Student: The target is a DUF1433 domain-containing protein from the Bacillus cereus group: MTIIIIFFIGWCKNENNKEEEIINKAKEETIQYFKKTEGIDVTITDHEFGPKDFQTISISGYVTNDKTKEFTASVQYANNYHIGSISTTKNLELKN

The starting nanobody, numbered sequentially along its chain, is: QVQLVESGGGLVQAGGSLRLSCAASGYTGNIYETGWFRQAPGKEREGVAAMNPAGDDPLYADSVKGRFTISRDKGKNTVYLQMDSLKPEDTATYYCAARLWIRYGRFTYQWGQGTQVTVSS

This is the structural model for those sequences.
């Protein structure tokens, strides 16, 4: 029982690890981007993979301590996690 | 809502070129990305190229990199796909699609009707 459970969990964990690695790195890169480029601390709330052929993940969140200022950033995870497009609510203006 | 109209499809010999256009009309203020998808008979629809409204950092499928170029008309809501060095494998119906940002990290898609591209040997 335990061996079979560990084996099955290991198989599921391996596939989830690849996606989890992408998600976690994309979140980290997004947080670092806002901190370094905009001087803003952000809180991540969600993610969504884009079409597979484009190798992007959308990372969504808000300005820490102001949930009315929302954003979504497109992260190119097969291109060194380059931050592509960013959409924001109107009350969140980005310098760049 | 936004409406998308494709044009520029046709029949071309292998090695030739075509340029597709996607004109957007209606409300365009929530367009996050505009792009091209294609579907050949019996195959899954696949992404080809996409770009944001600012026109920077275009995205390409590996199968078209170096041969296809996505671009946009500054000041107009028209996106182009320049297709060079065409191969019979590029034969498909090409669809323009807009990825619309609606809030809270949610997207929806609006699709054009498609334009046929046929590449003969």

Tutor: Every structure and effect here comes from comparing computer predictions, and none is measured.

Student: What does p.Trp101Gln do in the binder's CDR3?

Tutor: It is expected to enhance affinity. Trp101 lies against target Phe71, Thr72, Ser87, Thr88 and Thr89. Glutamine gives up that packing but keeps the hydrogen bond to Thr72 and adds one to Ser87, while binder Tyr104 gains contact with Phe71. A smaller polar residue probably suits these hydroxyls and leaves room for Tyr104. This candidate becomes the template.

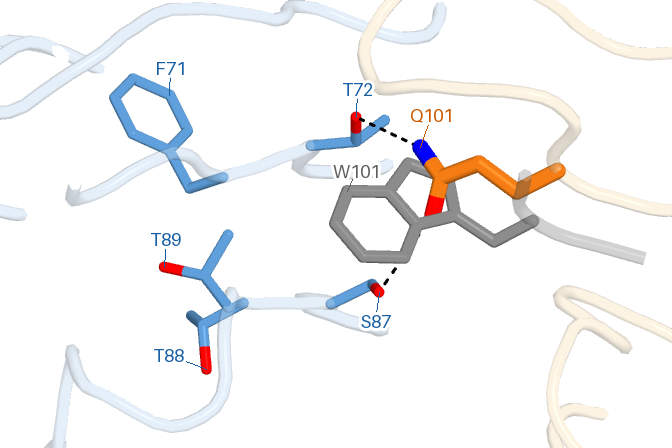
The p.Trp101Gln change near target Phe71, Thr72 and Ser87, with the old side chain gray, the new one orange and target residues blue. These views use one predicted model apiece and draw its polar contacts as dashes; only those that persist from model to model count as bonds in the text.

Student: What about p.Leu59Ile/p.Arg99Gln?

Tutor: The calculation strongly disfavors it and finds no reliable binding arrangement. In the template, CDR2's Leu59 rests on target Phe54, Thr56 and Gln76, while CDR3's Arg99 forms a salt bridge with target Glu48 and a hydrogen bond to Ser58. Isoleucine branches closer to the backbone and glutamine lacks the charge, so either could be responsible.

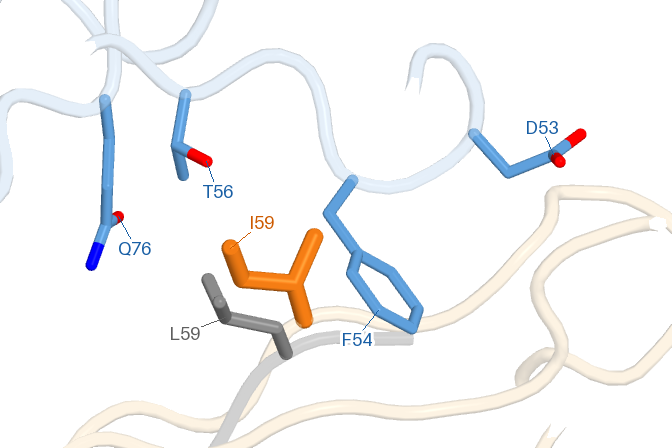
The p.Leu59Ile change, overlaid on the template's pose, near target Phe54, Thr56 and Gln76.

Student: How does p.Tyr32Phe/p.Glu33Thr/p.Arg99Ser/p.Phe107Pro fare?

Tutor: It is predicted to be very harmful, leaving the binder's placement uncertain. Phenylalanine cannot make the hydrogen bond from CDR1's Tyr32 to the backbone of target Ser74, and serine lacks Arg99's reach. Proline replaces a CDR3 ring that covers target Ser58 and Thr72. Binder Glu33 only grazes the target, but the individual effects cannot be separated.

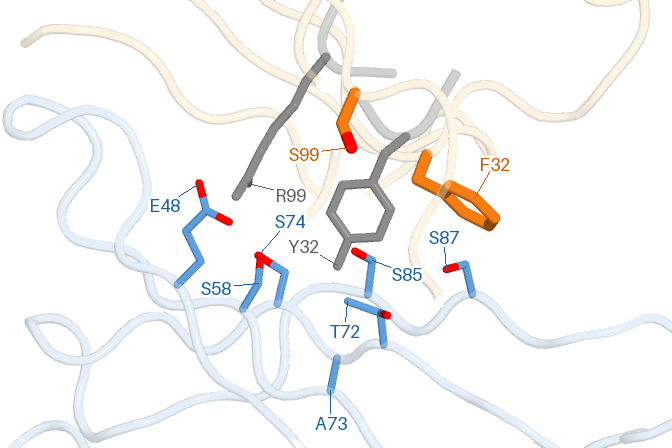
The p.Tyr32Phe and p.Arg99Ser changes near target Glu48, Ser58 and Ser74.

Student: And p.Tyr32Arg/p.Glu33Asn/p.Gly105Lys/p.Tyr109Asn?

Tutor: That combination is computed to be highly unfavorable, with no dependable pose. Binder Tyr32 packs against target Thr72, Ser74 and Ser87, and the backbone of Gly105 in CDR3 bonds to target Ser60. Long, charged side chains may fit poorly in these places. Binder Glu33 and Tyr109 have only marginal contacts to lose.

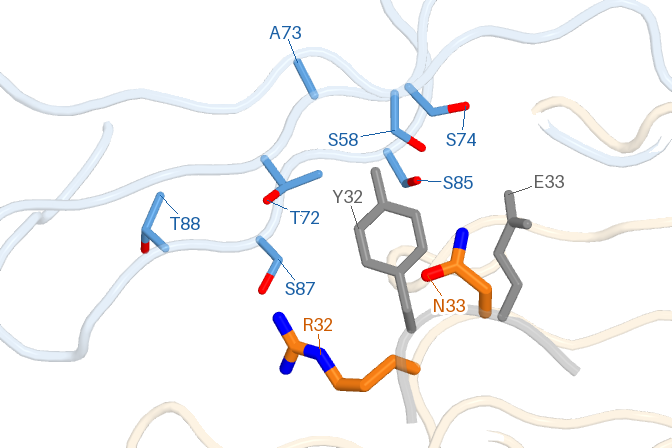
The p.Tyr32Arg and p.Glu33Asn changes, overlaid on the template's pose, near target Thr72, Ser74 and Ser87.

Student: What happens with p.Leu59Lys/p.Tyr109Trp?

Tutor: The pair is predicted to be harmless but no real gain, so the template stays. Lys59 keeps contact with target Phe54 and Thr56, though not Gln76, its hydrocarbon stem presumably standing in for leucine. Trp109 in CDR3 settles against target Pro51, which tyrosine only brushes. Meanwhile, binder Asp57 shifts its hydrogen bond from target His82 to Gln76.

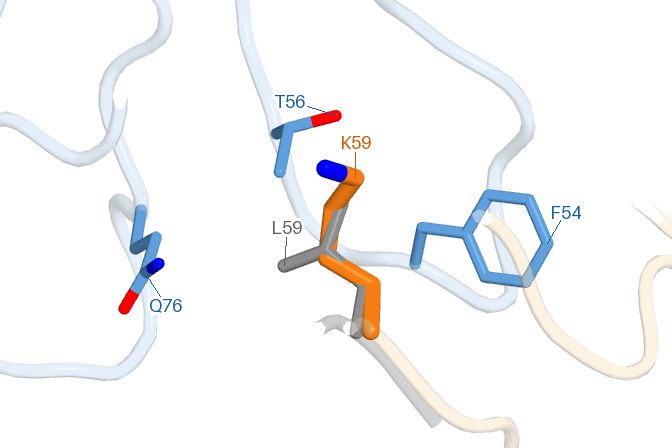
The p.Leu59Lys change near target Phe54, Thr56 and Gln76.

Student: What is the prediction for p.Ala50Leu/p.Tyr109Glu?

Tutor: It is expected to reduce affinity. Leu50 in CDR2 touches target Phe54 just as alanine does, while Glu109 has no lasting contact. Despite some new contacts nearby, binder Leu59 loses target Thr56 and binder Asp57 loses Gly84. The larger residue at 50 may nudge CDR2 aside, although the added charge could also matter.

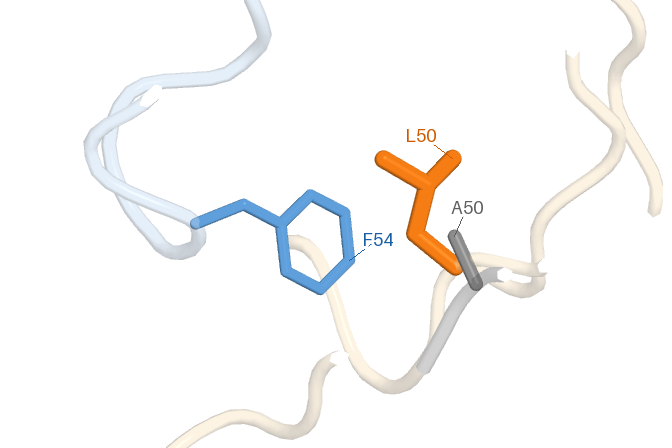
The p.Ala50Leu change beside target Phe54.

Student: How about p.Asp57Ser/p.Tyr109Asp?

Tutor: It is heavily disfavored by the calculation, and no convincing complex emerges. Asp57 in CDR2 hydrogen-bonds to target His82 and sits against Gly84, which serine may be too short to reach. Binder position 109, near target Pro51, again trades a ring for an acid, so the cause is ambiguous.

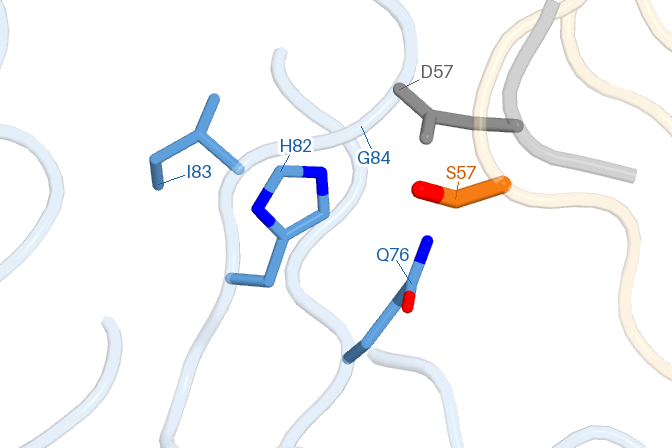
The p.Asp57Ser change, overlaid on the template's pose, near target His82 and Gly84.

Student: What comes of p.Ala50Gly/p.Tyr104Gly?

Tutor: Affinity is expected to fall sharply. The binder adopts a different pose in which neither glycine holds onto the target. Ala50's contact with target Phe54 disappears, as does Tyr104's broad coverage of target Glu70 to Thr72 and Ser87 to Thr89, hydrogen bonds included. Glycine offers no side chain for packing and may also loosen the loops.

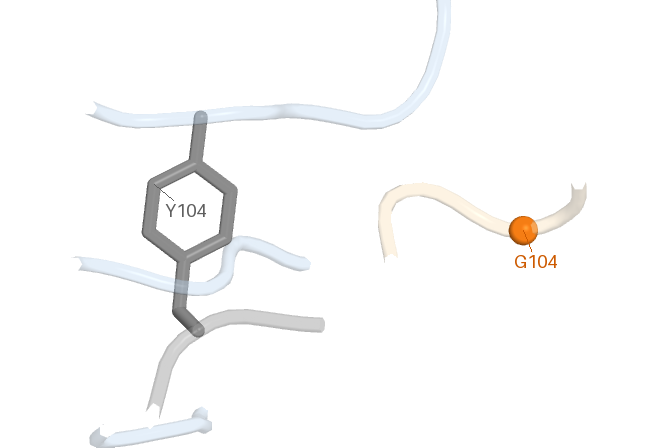
The p.Tyr104Gly change, with the old binder overlaid on the new pose and no target residue close enough to draw.

Student: Next is p.Asn52Asp/p.Leu59His/p.Arg99Lys/p.Phe107Leu.

Tutor: The calculation finds it very unfavorable and cannot place the binder with confidence. Asn52 in CDR2, which rests on target Ser85, gains a charge, and Leu59 becomes a polar ring. Lys99 stays positive but lacks arginine's hydrogen-bonding geometry, while Leu107 lacks the flat face that covers target Ser58 and Thr72. Any of these could contribute.

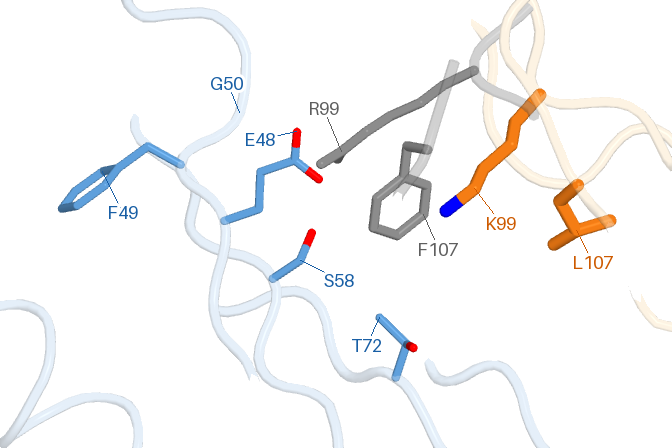
The p.Phe107Leu and p.Arg99Lys changes, overlaid on the template's pose, near target Glu48, Ser58 and Thr72.

Student: And p.Tyr32Asn/p.Leu59Pro/p.Arg99Lys/p.Tyr104Asn?

Tutor: A large loss of affinity is predicted, with no trustworthy pose. Both binder tyrosines, which lie on the target around Thr72 and Ser87, shrink together. Proline may distort the binder's backbone at 59, and Arg99 is replaced too. So much changes that this says little about any single position.

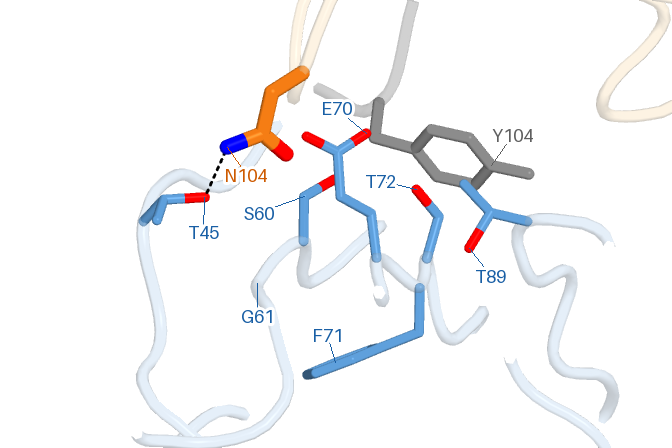
The p.Tyr104Asn change near target Glu70, Phe71, Thr72 and Thr89.

Student: What does p.Leu59Phe do alone?

Tutor: It is predicted to be severely harmful, and the docking becomes uncertain. Here the cause is isolated. Leucine fits against target Phe54, Thr56 and Gln76, and flexible lysine appears tolerable there, so I infer that a rigid ring is the wrong shape. Being hydrophobic is not enough.

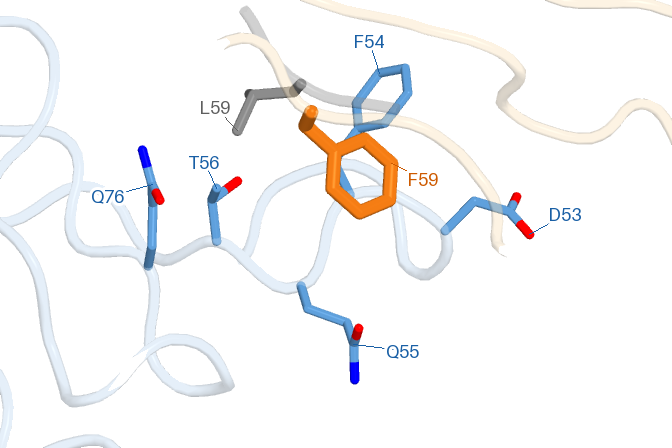
The p.Leu59Phe change, overlaid on the template's pose, near target Phe54, Thr56 and Gln76.

Student: How does p.Leu59Tyr/p.Tyr104Asp/p.Phe107Leu/p.Tyr109Phe compare?

Tutor: The calculation disfavors it by a wide margin and yields no credible arrangement. Binder position 59 again receives a ring, which might suffice to explain that. Asp104 also exchanges broad packing for a negative charge where tyrosine touches target Glu70, and binder position 107 loses its ring over target Ser58 and Thr72.

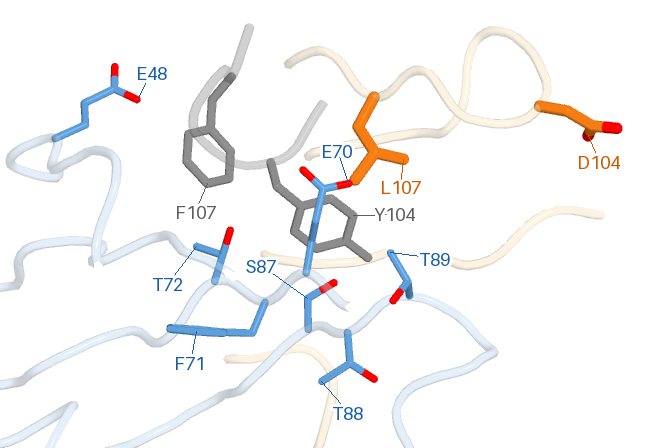
The p.Tyr104Asp and p.Phe107Leu changes, overlaid on the template's pose, near target Glu70, Thr72 and Ser87.

Student: What about p.Tyr104Met/p.Gly105Ala?

Tutor: This pair is computed to be favorable and becomes the template, retaining Gln101. Met104 covers the same target residues as tyrosine. It gives up the hydrogen bonds to Ser87, Thr88 and Thr89, but its backbone bonds to Thr72. Ala105 touches target Asp46 in place of glycine's bond to Ser60. Binder Tyr32 gains contact with target Ser85, while Arg99 loses its salt bridge to Glu48. Methionine may mold better to this surface, or alanine may steady the loop.

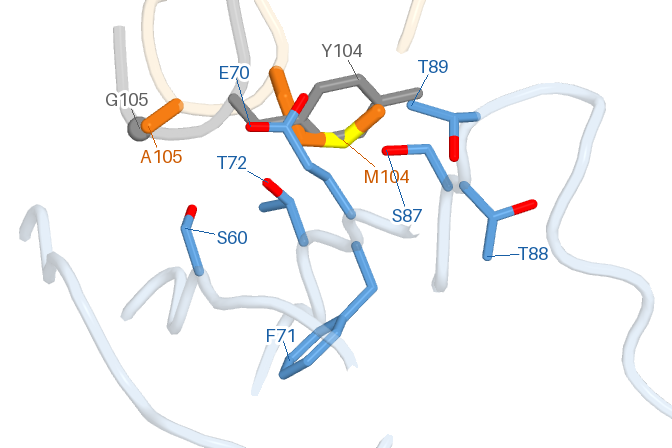
The p.Tyr104Met and p.Gly105Ala changes near target Ser60, Phe71, Thr72 and Thr89.

Student: What follows from p.Tyr32Asn/p.Asp57Tyr/p.Gln101His/p.Arg103Thr?

Tutor: Together they are predicted to be helpful, and all carry forward into the template. Tyr57 spreads across target His82, Gly84 and Ser85, where aspartate engages only His82. Asn32 trades tyrosine's packing and bonds to the target backbone for a hydrogen bond to target Ser87. His101 loses glutamine's bond to that serine and makes only glancing contact, and binder position 103 has no lasting contact either way. The ring at 57 is a plausible source of the gain, but no candidate isolates it.

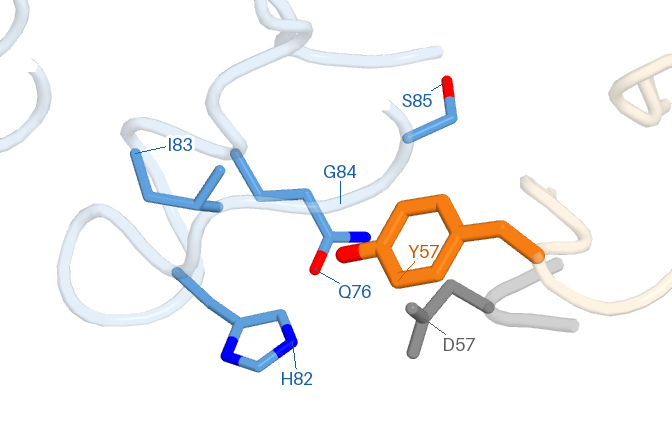
The p.Asp57Tyr change near target His82, Gly84 and Ser85.

Student: What if tyrosine returns, with p.Met104Tyr?

Tutor: That is expected to reduce affinity greatly. Tyr104 keeps the backbone bond to target Thr72 but loses methionine's packing. Binder Asn32 also loses its bond to target Ser87, and binder Arg106 its salt bridge with Asp46. Since tyrosine packs well in earlier templates, its fit seems to depend on its neighbors, which have since changed.

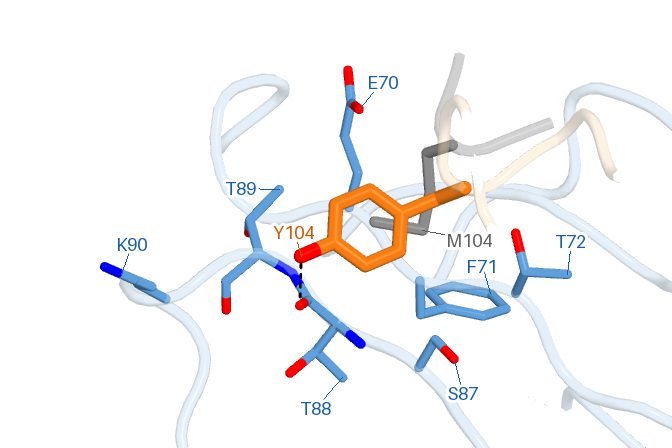
The p.Met104Tyr change near target Phe71, Thr72, Ser87 and Thr89.

Student: And p.Asn52Arg/p.Tyr57Asn/p.Leu59Tyr/p.Phe107Gly?

Tutor: It is computed to be deeply unfavorable, with no well-defined pose. The binder loses the rings that cover target His82 and Gly84 on one side and Ser58 and Thr72 on the other. It also puts a bulky arginine where Asn52 meets target Ser85, and another ring at 59. The blame cannot be divided.

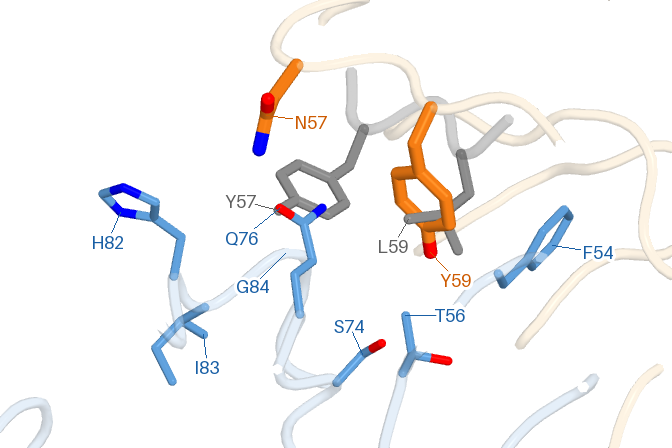
The p.Leu59Tyr and p.Tyr57Asn changes near target Phe54, Thr56, Gln76 and His82.

Student: What about p.Tyr57Ile/p.Leu59Val/p.Arg106Met/p.Phe107Arg?

Tutor: The calculation strongly disfavors it, and the binder's position is again unresolved. Methionine cannot keep Arg106's salt bridge to target Asp46, and binder positions 57 and 107 lose their aromatic faces. Valine at 59 is shorter than leucine and may not span target Phe54, Thr56 and Gln76.

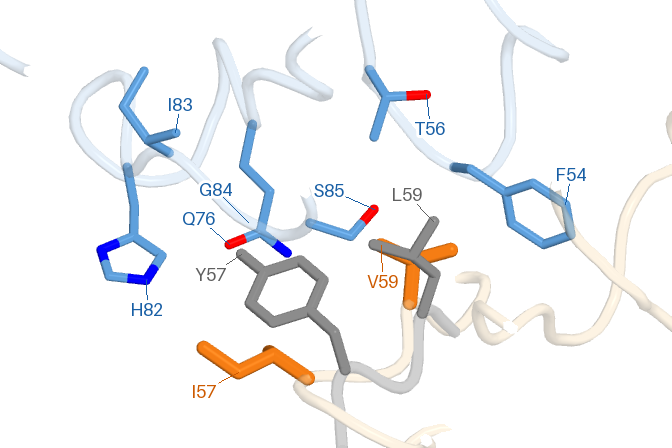
The p.Tyr57Ile and p.Leu59Val changes, overlaid on the template's pose, near target Phe54, Thr56 and His82.

Student: Which design is best overall?

Tutor: The current template, p.Tyr32Asn/p.Asp57Tyr/p.Trp101His/p.Arg103Thr/p.Tyr104Met/p.Gly105Ala relative to the start. It is strongly favored over the starting design, and its interface is predicted with confidence: QVQLVESGGGLVQAGGSLRLSCAASGYTGNINETGWFRQAPGKEREGVAAMNPAGDYPLYADSVKGRFTISRDKGKNTVYLQMDSLKPEDTATYYCAARLHITMARFTYQWGQGTQVTVSS

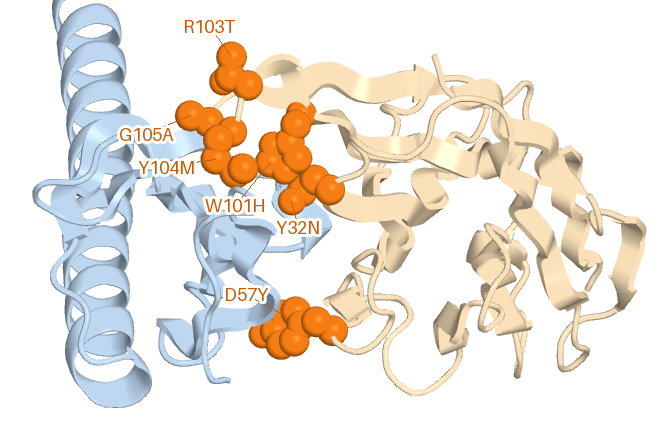
The whole final complex, with the target pale blue, the binder pale orange and side chains that differ from the start as orange spheres.

Student: So what does this target want from a binder?

Tutor: The predictions favor close packing across its strands, supported by well-placed polar contacts. In CDR3, that means flexible Met104 over target Glu70 to Thr72 and Ser87 to Thr89, and aromatic Phe107 over Ser58 and Thr72. Small Ala105 and positive Arg106 meet target Asp46, Arg99 bonds to Ser58, and position 101 does better with a polar residue smaller than tryptophan.

In CDR2, they favor Leu59 and small Ala50 against target Phe54, with Tyr57 across His82, Gly84 and Ser85, and Asn52 beside Ser85. CDR1's Asn32 bonds to target Ser87, while framework Phe37 and Gly47 meet target Pro51 and Asp53.

The clearest things to avoid are a ring at binder position 59 and, in the final setting, tyrosine at 104. Candidates that shrink 104 drastically, replace Arg99 or Phe107, or put an acid at 109 are also disfavored, though those changes always come with others, so their separate costs remain uncertain.